Nanobody mutations against a DUF2384 domain-containing protein

The target is a DUF2384 domain-containing protein from Alteromonadales.

Target sequence: MFNDIDKNDSLENWAKALSIPTQTVMYSIGLSFELSDLRNPVNKLLVKKRLRDIYALLNSVRTWFESDKECWTWFVSKQLPAFSPSTPSEIVRRYQDRGINGLYDWIEERKTGNFQ

Starting nanobody, numbered sequentially along the chain: DVQLVESGGGLVNPGGSLRLSCAASGRQEDIYAYGWFRQAPGKEREFVVAILLDPWTEDAVSLEGRFTISRDNAKNTVYLQINSLRPEDTAVYYCASVRLYPPGWDGGAKVTYYWGQGTLVTVSS

Folding the sequences together gives this model.
Amino acid sequence: MFNDIDKNDSLENWAKALSIPTQTVMYSIGLSFELSDLRNPVNKLLVKKRLRDIYALLNSVRTWFESDKECWTWFVSKQLPAFSPSTPSEIVRRYQDRGINGLYDWIEERKTGNFQ
Amino acid sequence: DVQLVESGGGLVNPGGSLRLSCAASGRQEDIYAYGWFRQAPGKEREFVVAILLDPWTEDAVSLEGRFTISRDNAKNTVYLQINSLRPEDTAVYYCASVRLYPPGWDGGAKVTYYWGQGTLVTVSS
Repeated sequence: MFNDIDKNDSLENWAKALSIPTQTVMYSIGLSFELSDLRNPVNKLLVKKRLRDIYALLNSVRTWFESDKECWTWFVSKQLPAFSPSTPSEIVRRYQDRGINGLYDWIEERKTGNFQ
Repeated sequence: DVQLVESGGGLVNPGGSLRLSCAASGRQEDIYAYGWFRQAPGKEREFVVAILLDPWTEDAVSLEGRFTISRDNAKNTVYLQINSLRPEDTAVYYCASVRLYPPGWDGGAKVTYYWGQGTLVTVSS
């Protein structure tokens, strides 16, 4: 699905593939760690989990876009009216796992029509 | 809130093994990981091992291979297995739960630790 990002890729590989700062990736996936906090193995483990969860979410809509960067732009910039409105990234930041689940529900409704 | 009670500490000979338990009770929503830390006299608290509570992954990280973490979700209990015990492993061992705070106005979650009371492990020299 993604050409330059794998489900197990590091924060740095995401940043490189998307041509954005590492801290911007961190913030966009809903976490507020400083990069120095990643010396802590627990923080690294949590970042790895969040990256896999966001990869899966983005992969579920990847075919809606022509490129990885367009998919990412949707994630960080497209305001979704159903969410008052909010971008997918803002929903994840505000609601964490519940936000990710809400986005999956919204995605499934879009794939099957408006009245779901 | 979550409450953590460690047990299993004691006096043990070098080369031995010990299994510590951490019983969790109370609200466990928003807990992303459990970990074990230790503090020897006069030293700062040090990371030992952690495990994610994600059903999709068995990801764990340890200070070194002689420390193994496992969990029993039915009992809400996390275990630390310490093998090949050395005198320098003498410390108070703390269980910790790891939460991600919901973001505030500026967004982004950060980590908060909740600690148990600790259990003392003494390895004779």

All structures and effects here are computed, not measured, and real binding may differ.

Q: What do Y32Q, G107L and A109F do to the starting binder?

A: They are predicted to strengthen binding, and this variant becomes the incumbent. In CDR3, F109 gives up alanine's backbone hydrogen bonds but lies against target L31, S32 and F33, while L107 reaches target Y95. In CDR1, Q32 keeps tyrosine's hydrogen bond to target D97 and adds one to K49. Greater nonpolar burial may help, though no mutation is tested alone.

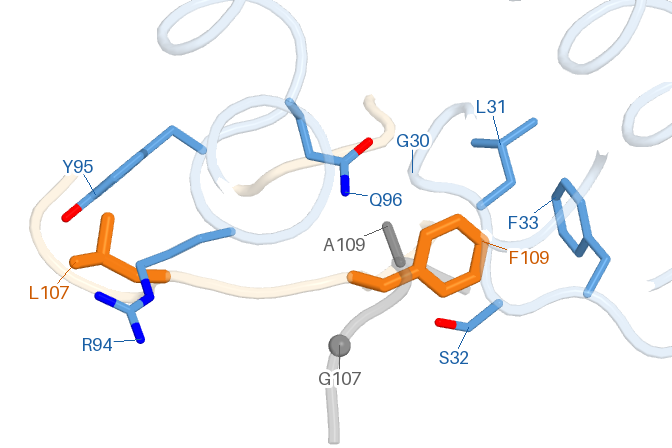
A109F and G107L near target L31, F33 and Y95, with old side chains gray, new ones orange and target residues blue. Only one of the repeated predictions is pictured each time, with dashes for its possible hydrogen bonds; only those that persist from model to model count as bonds in the text.

Q: How does the incumbent fare with L100F, F109S and Y113F, all in CDR3?

A: Predicted binding weakens greatly, so none is kept. F100 moves from target L46 to L31 and Q96, and F113 settles against target V42. S109 still touches target L31 and bonds to S32 through its backbone, but no longer covers F33, which may be part of the cost.

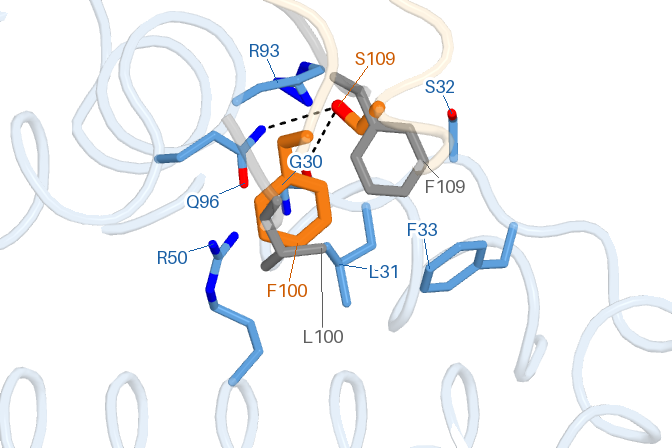
F109S and L100F near target L31, S32, F33 and Q96.

Q: What about D30G, L52D and G108D?

A: Predicted binding is essentially unchanged, and the incumbent stays. D52 in CDR2 keeps leucine's contacts with target L45 and K49 and adds a salt bridge to target R52. However, G30 loses the salt bridge to target R98, and D108 loses glycine's backbone hydrogen bond with target R94. Gains and losses may cancel.

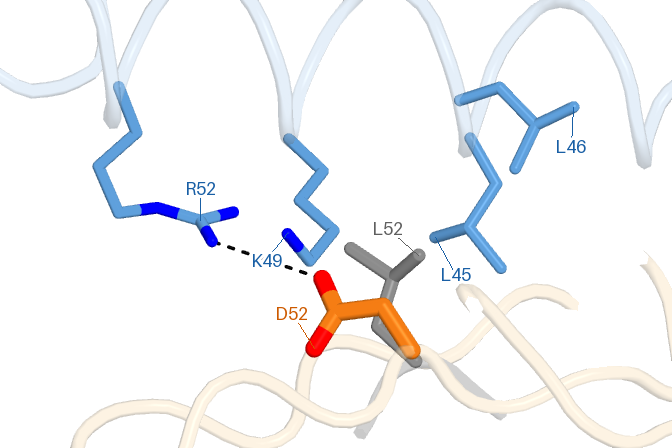
L52D near target L45, K49 and R52.

Q: What comes of D30W, P103W and F109L?

A: The set is predicted to weaken binding sharply and is dropped. W30 rests against target R98 but cannot pair with its charge as aspartate does, and W103 finds no lasting contact. L109 touches target L31 and Q96 but leaves S32 and F33, suggesting that a nonpolar side chain alone may not replace the ring.

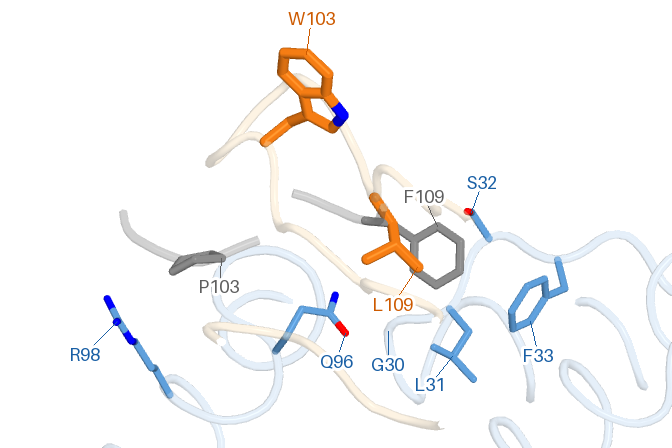
F109L and P103W with target L31, F33, Q96 and R98.

Q: How do D30Y, D54E and F109N compare with the incumbent?

A: They are predicted to weaken binding and are discarded. Y30 only grazes target R98, although binder E29 takes up the salt bridge. E54 loses its pairing with target R52 while staying near the negative D53. N109 trades the ring's packing for hydrogen bonds to target G30 and Q96, perhaps a poor exchange on a partly nonpolar patch.

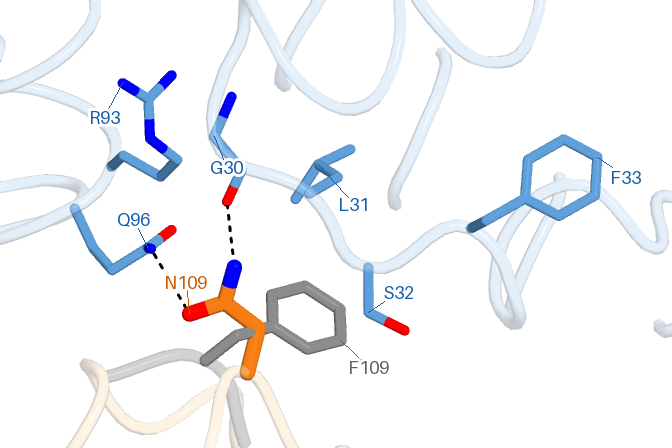
F109N near target G30, L31, F33 and Q96.

Q: What happens with A33I, W56G and W105E?

A: This variant is predicted to strengthen binding and takes over as incumbent. In CDR1, I33 reaches target V42, L45 and L46, a hydrophobic helix face that alanine does not engage. Binder positions 56 and 105 have no lasting target contact before or after. Isoleucine is thus the likeliest contributor, though removing the tryptophans could act indirectly.

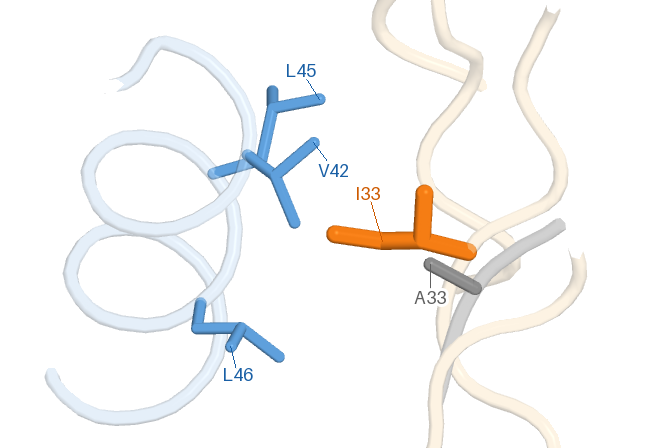
A33I near target V42, L45 and L46.

Q: What does L52D do on its own?

A: It is predicted to strengthen binding, giving a new incumbent. D52 stays against target L45 and exchanges leucine's contact with K49 for a salt bridge to target R52. An acid plausibly suits this positively charged helix. Elsewhere, binder Y101 gains contacts with target Y95 and Q96. The earlier variant containing L52D may have had this benefit masked by its other mutations.

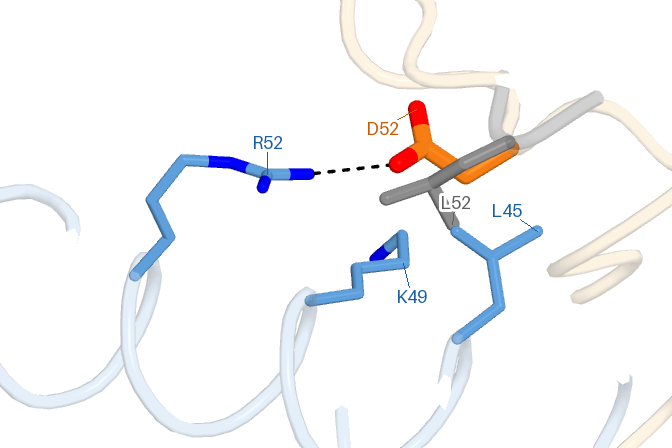
L52D beside target L45, K49 and R52.

Q: What is the effect of D106T in CDR3?

A: A large weakening of binding is predicted, so D106 stays. The aspartate lies against target R98 and forms a salt bridge with it, whereas neutral threonine makes no lasting contact. As the only mutation, it points to this charge pair as an important anchor.

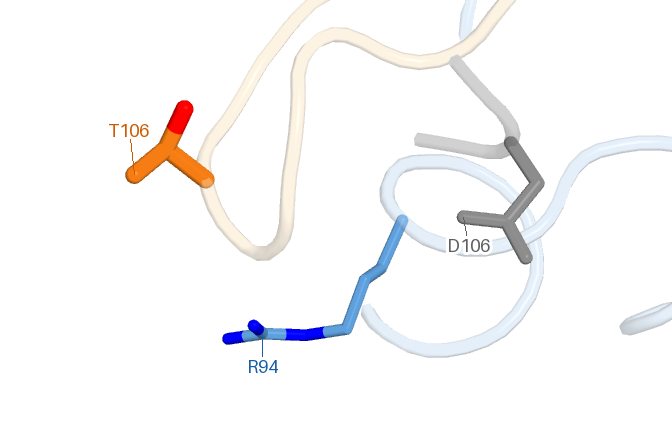
D106T with target R94, the old binder overlaid on the new pose.

Q: And the neighboring mutations L107W, G108S and F109D?

A: Together they are predicted to weaken binding severely, and the incumbent stands. Position 107 leaves target Y95, 108 loses its backbone bond with R94, and 109 leaves L31, S32 and F33. Binder D106 also parts from target R98. This stretch of CDR3 seems to disengage as a unit, with no single cause identifiable.

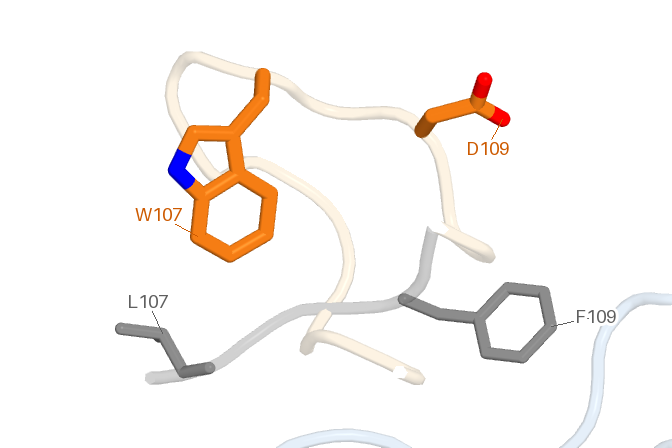
F109D and L107W, the old binder overlaid on the new pose, with no target residue near enough to draw.

Q: Where do Q32N, D59W and D106Y lead?

A: To much weaker predicted binding, so they are set aside. The shorter N32 loses glutamine's hydrogen bonds to target K49 and D97. W59 in CDR2 lies along target K48 and R52 without aspartate's salt bridges, and Y106 loses target R98. Bulk appears to be a poor substitute for charge pairing here.

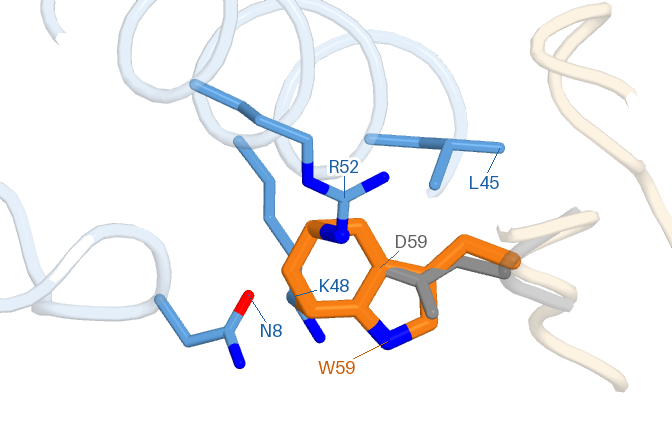
D59W near target L45, K48 and R52.

Q: What does L100R alone change?

A: It is predicted to weaken binding greatly and is not adopted. Arginine gains a salt bridge to target D97, but gives up leucine's contact with L46 and brings positive charge near K49. Binder Q32 loses its hydrogen bonds, and binder D30 its salt bridge to target R98. The new pairing apparently disturbs more than it adds.

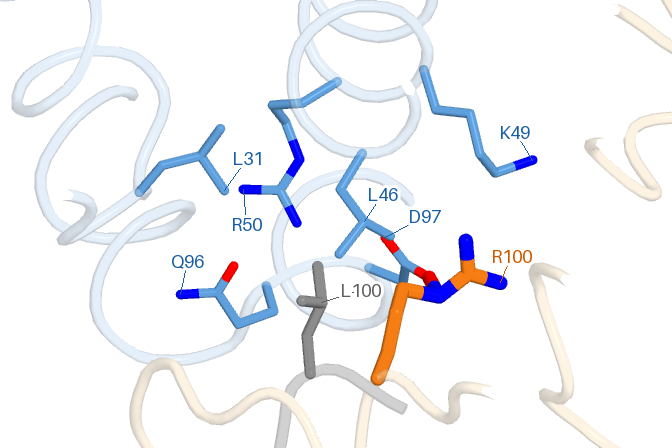
L100R near target L46, K49 and D97.

Q: How does a variant with D30G, I33A and Y113F fare?

A: Binding is predicted to weaken drastically, and the incumbent remains. The mutations remove the acid facing target R98 and the isoleucine against target L45 and L46. The complex cannot be modelled with confidence, so there are no reliable new contacts to explain the result.

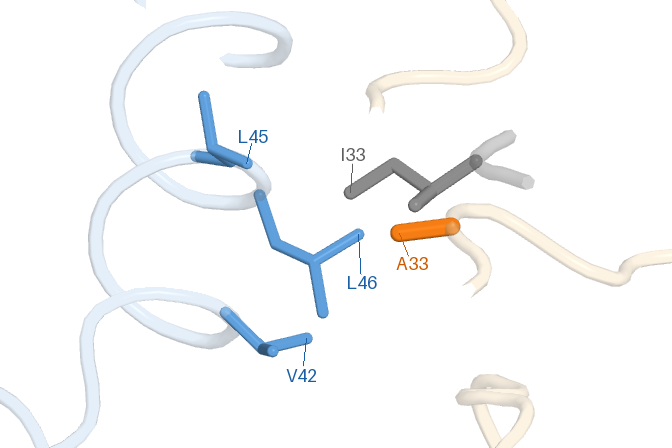
I33A with target V42, L45 and L46.

Q: What follows from D59P, Y101L and F109N?

A: Weaker binding is predicted, and they are not kept. P59 loses the salt bridges to target K48 and R52. L101 only brushes target Q96 and lacks the hydroxyl that lets tyrosine bond to the backbone of target Y95 and R98. N109 hydrogen-bonds to target S32 but leaves F33. Any of these losses could contribute.

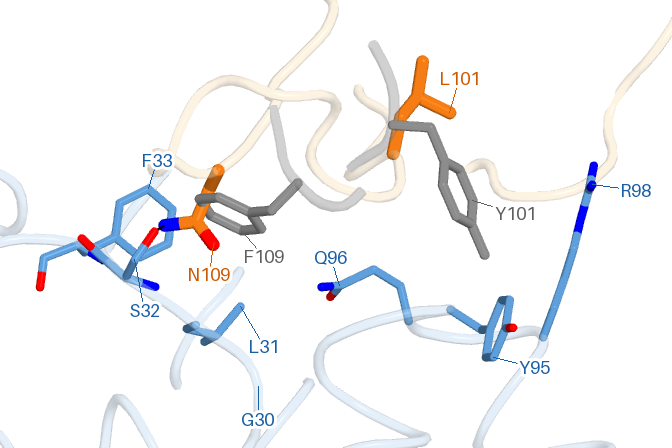
F109N and Y101L with target S32, F33, Y95 and Q96.

Q: What about T57I, L100F and Y101H?

A: This combination is predicted to weaken binding greatly and is dropped. I57 touches target R52 as threonine does, and F100 keeps target L46 while adding L31 and Q96. H101, however, loses tyrosine's hold on the target, and binder D106 and L107 detach too. Y101 may help seat CDR3, although crowding by F100 is another possibility.

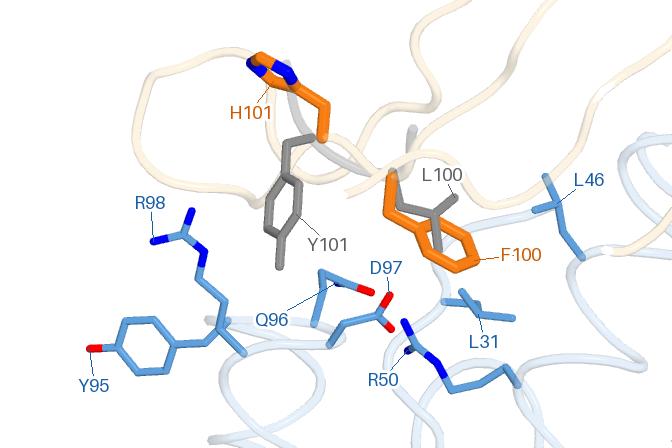
L100F and Y101H with target L31, L46, Y95 and Q96.

Q: How do R27Y, D30R and D54Y affect the incumbent?

A: They leave predicted binding about level and are not carried forward. Y27 replaces a like-charge approach to target R98 with a hydrogen bond. R30 pairs with target D97 instead of R98, whose charge it now shares. Y54 swaps salt bridges to target K49 and R52 for packing, and removes an acid from beside D53. These trades seem to balance.

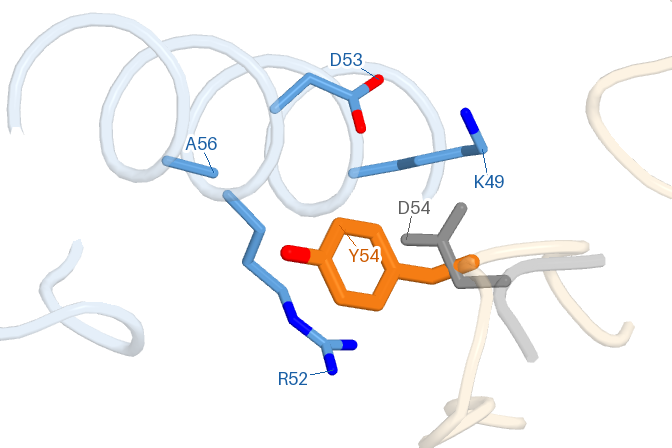
D54Y near target K49, R52 and D53.

Q: What does I33A do by itself?

A: It is predicted to weaken binding, so I33 is retained. Alanine scarcely reaches target L45 and L46, which isoleucine covers. This isolated reversal supports a role for I33 in the earlier gain.

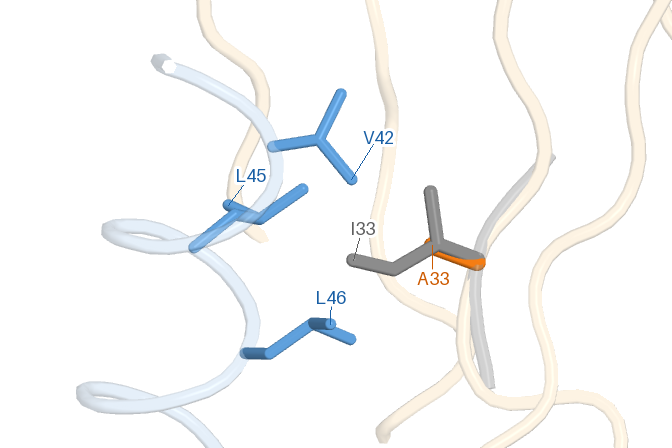
I33A beside target V42, L45 and L46.

Q: What is the effect of F109H?

A: Predicted binding weakens sharply, and the incumbent is unchanged. H109 has only a backbone hydrogen bond to target S32 in place of phenylalanine's packing on L31, S32 and F33. Binder Y101 and D106 lose contacts as well. A smaller, polar ring seems unable to hold this patch, consistent with the poorer predictions for every variant that replaces F109.

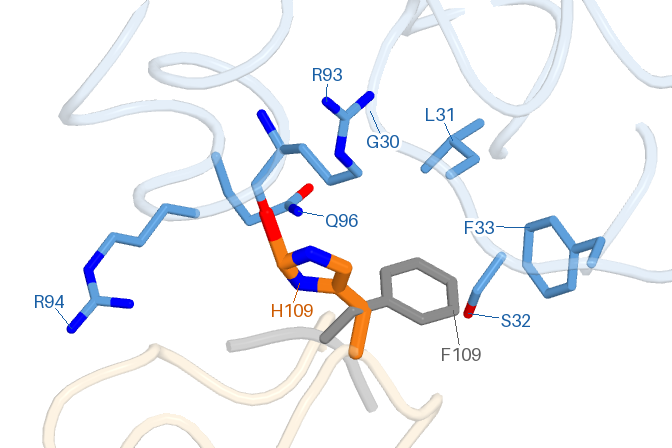
F109H near target L31, S32 and F33.

The best design carries Y32Q, A33I, L52D, W56G, W105E, G107L and A109F. It has a confidently modelled interface and is predicted to bind far more strongly than the start.

Its sequence: DVQLVESGGGLVNPGGSLRLSCAASGRQEDIQIYGWFRQAPGKEREFVVAIDLDPGTEDAVSLEGRFTISRDNAKNTVYLQINSLRPEDTAVYYCASVRLYPPGEDLGFKVTYYWGQGTLVTVSS

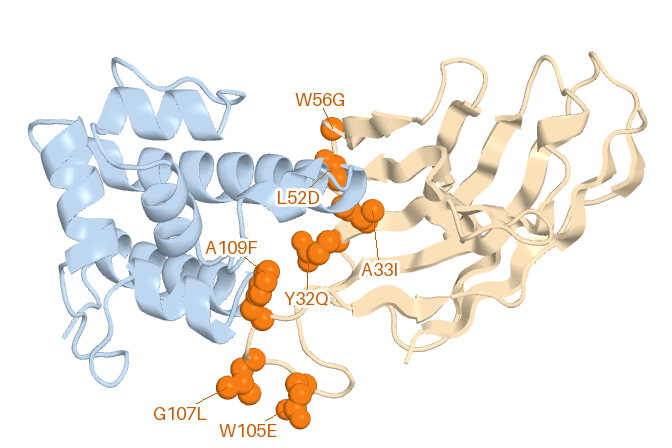
The whole final complex, target pale blue and binder pale orange, with side chains that differ from the start as orange spheres.

Q: What does this target want from a binder?

A: The predictions favor nonpolar packing flanked by acids. Binder F109 covers target L31 and F33, while binder I33 and L100 meet the helix face at target L45 and L46. Binder D52 pairs with target R52, and binder D106 with target R98. Single mutations support each of these choices.

With evidence only from combined mutations, the predictions also favor binder D59 facing target K48 and R52, binder Q32 bonding to target K49 and D97, and binder Y101, L107 and G108 along target R94 to R98. Binder positions 27, 30 and 54 tolerate at least one joint replacement.

The predictions argue against shrinking I33, replacing F109 with a smaller or polar residue, putting arginine at binder position 100, or removing the acid at 106.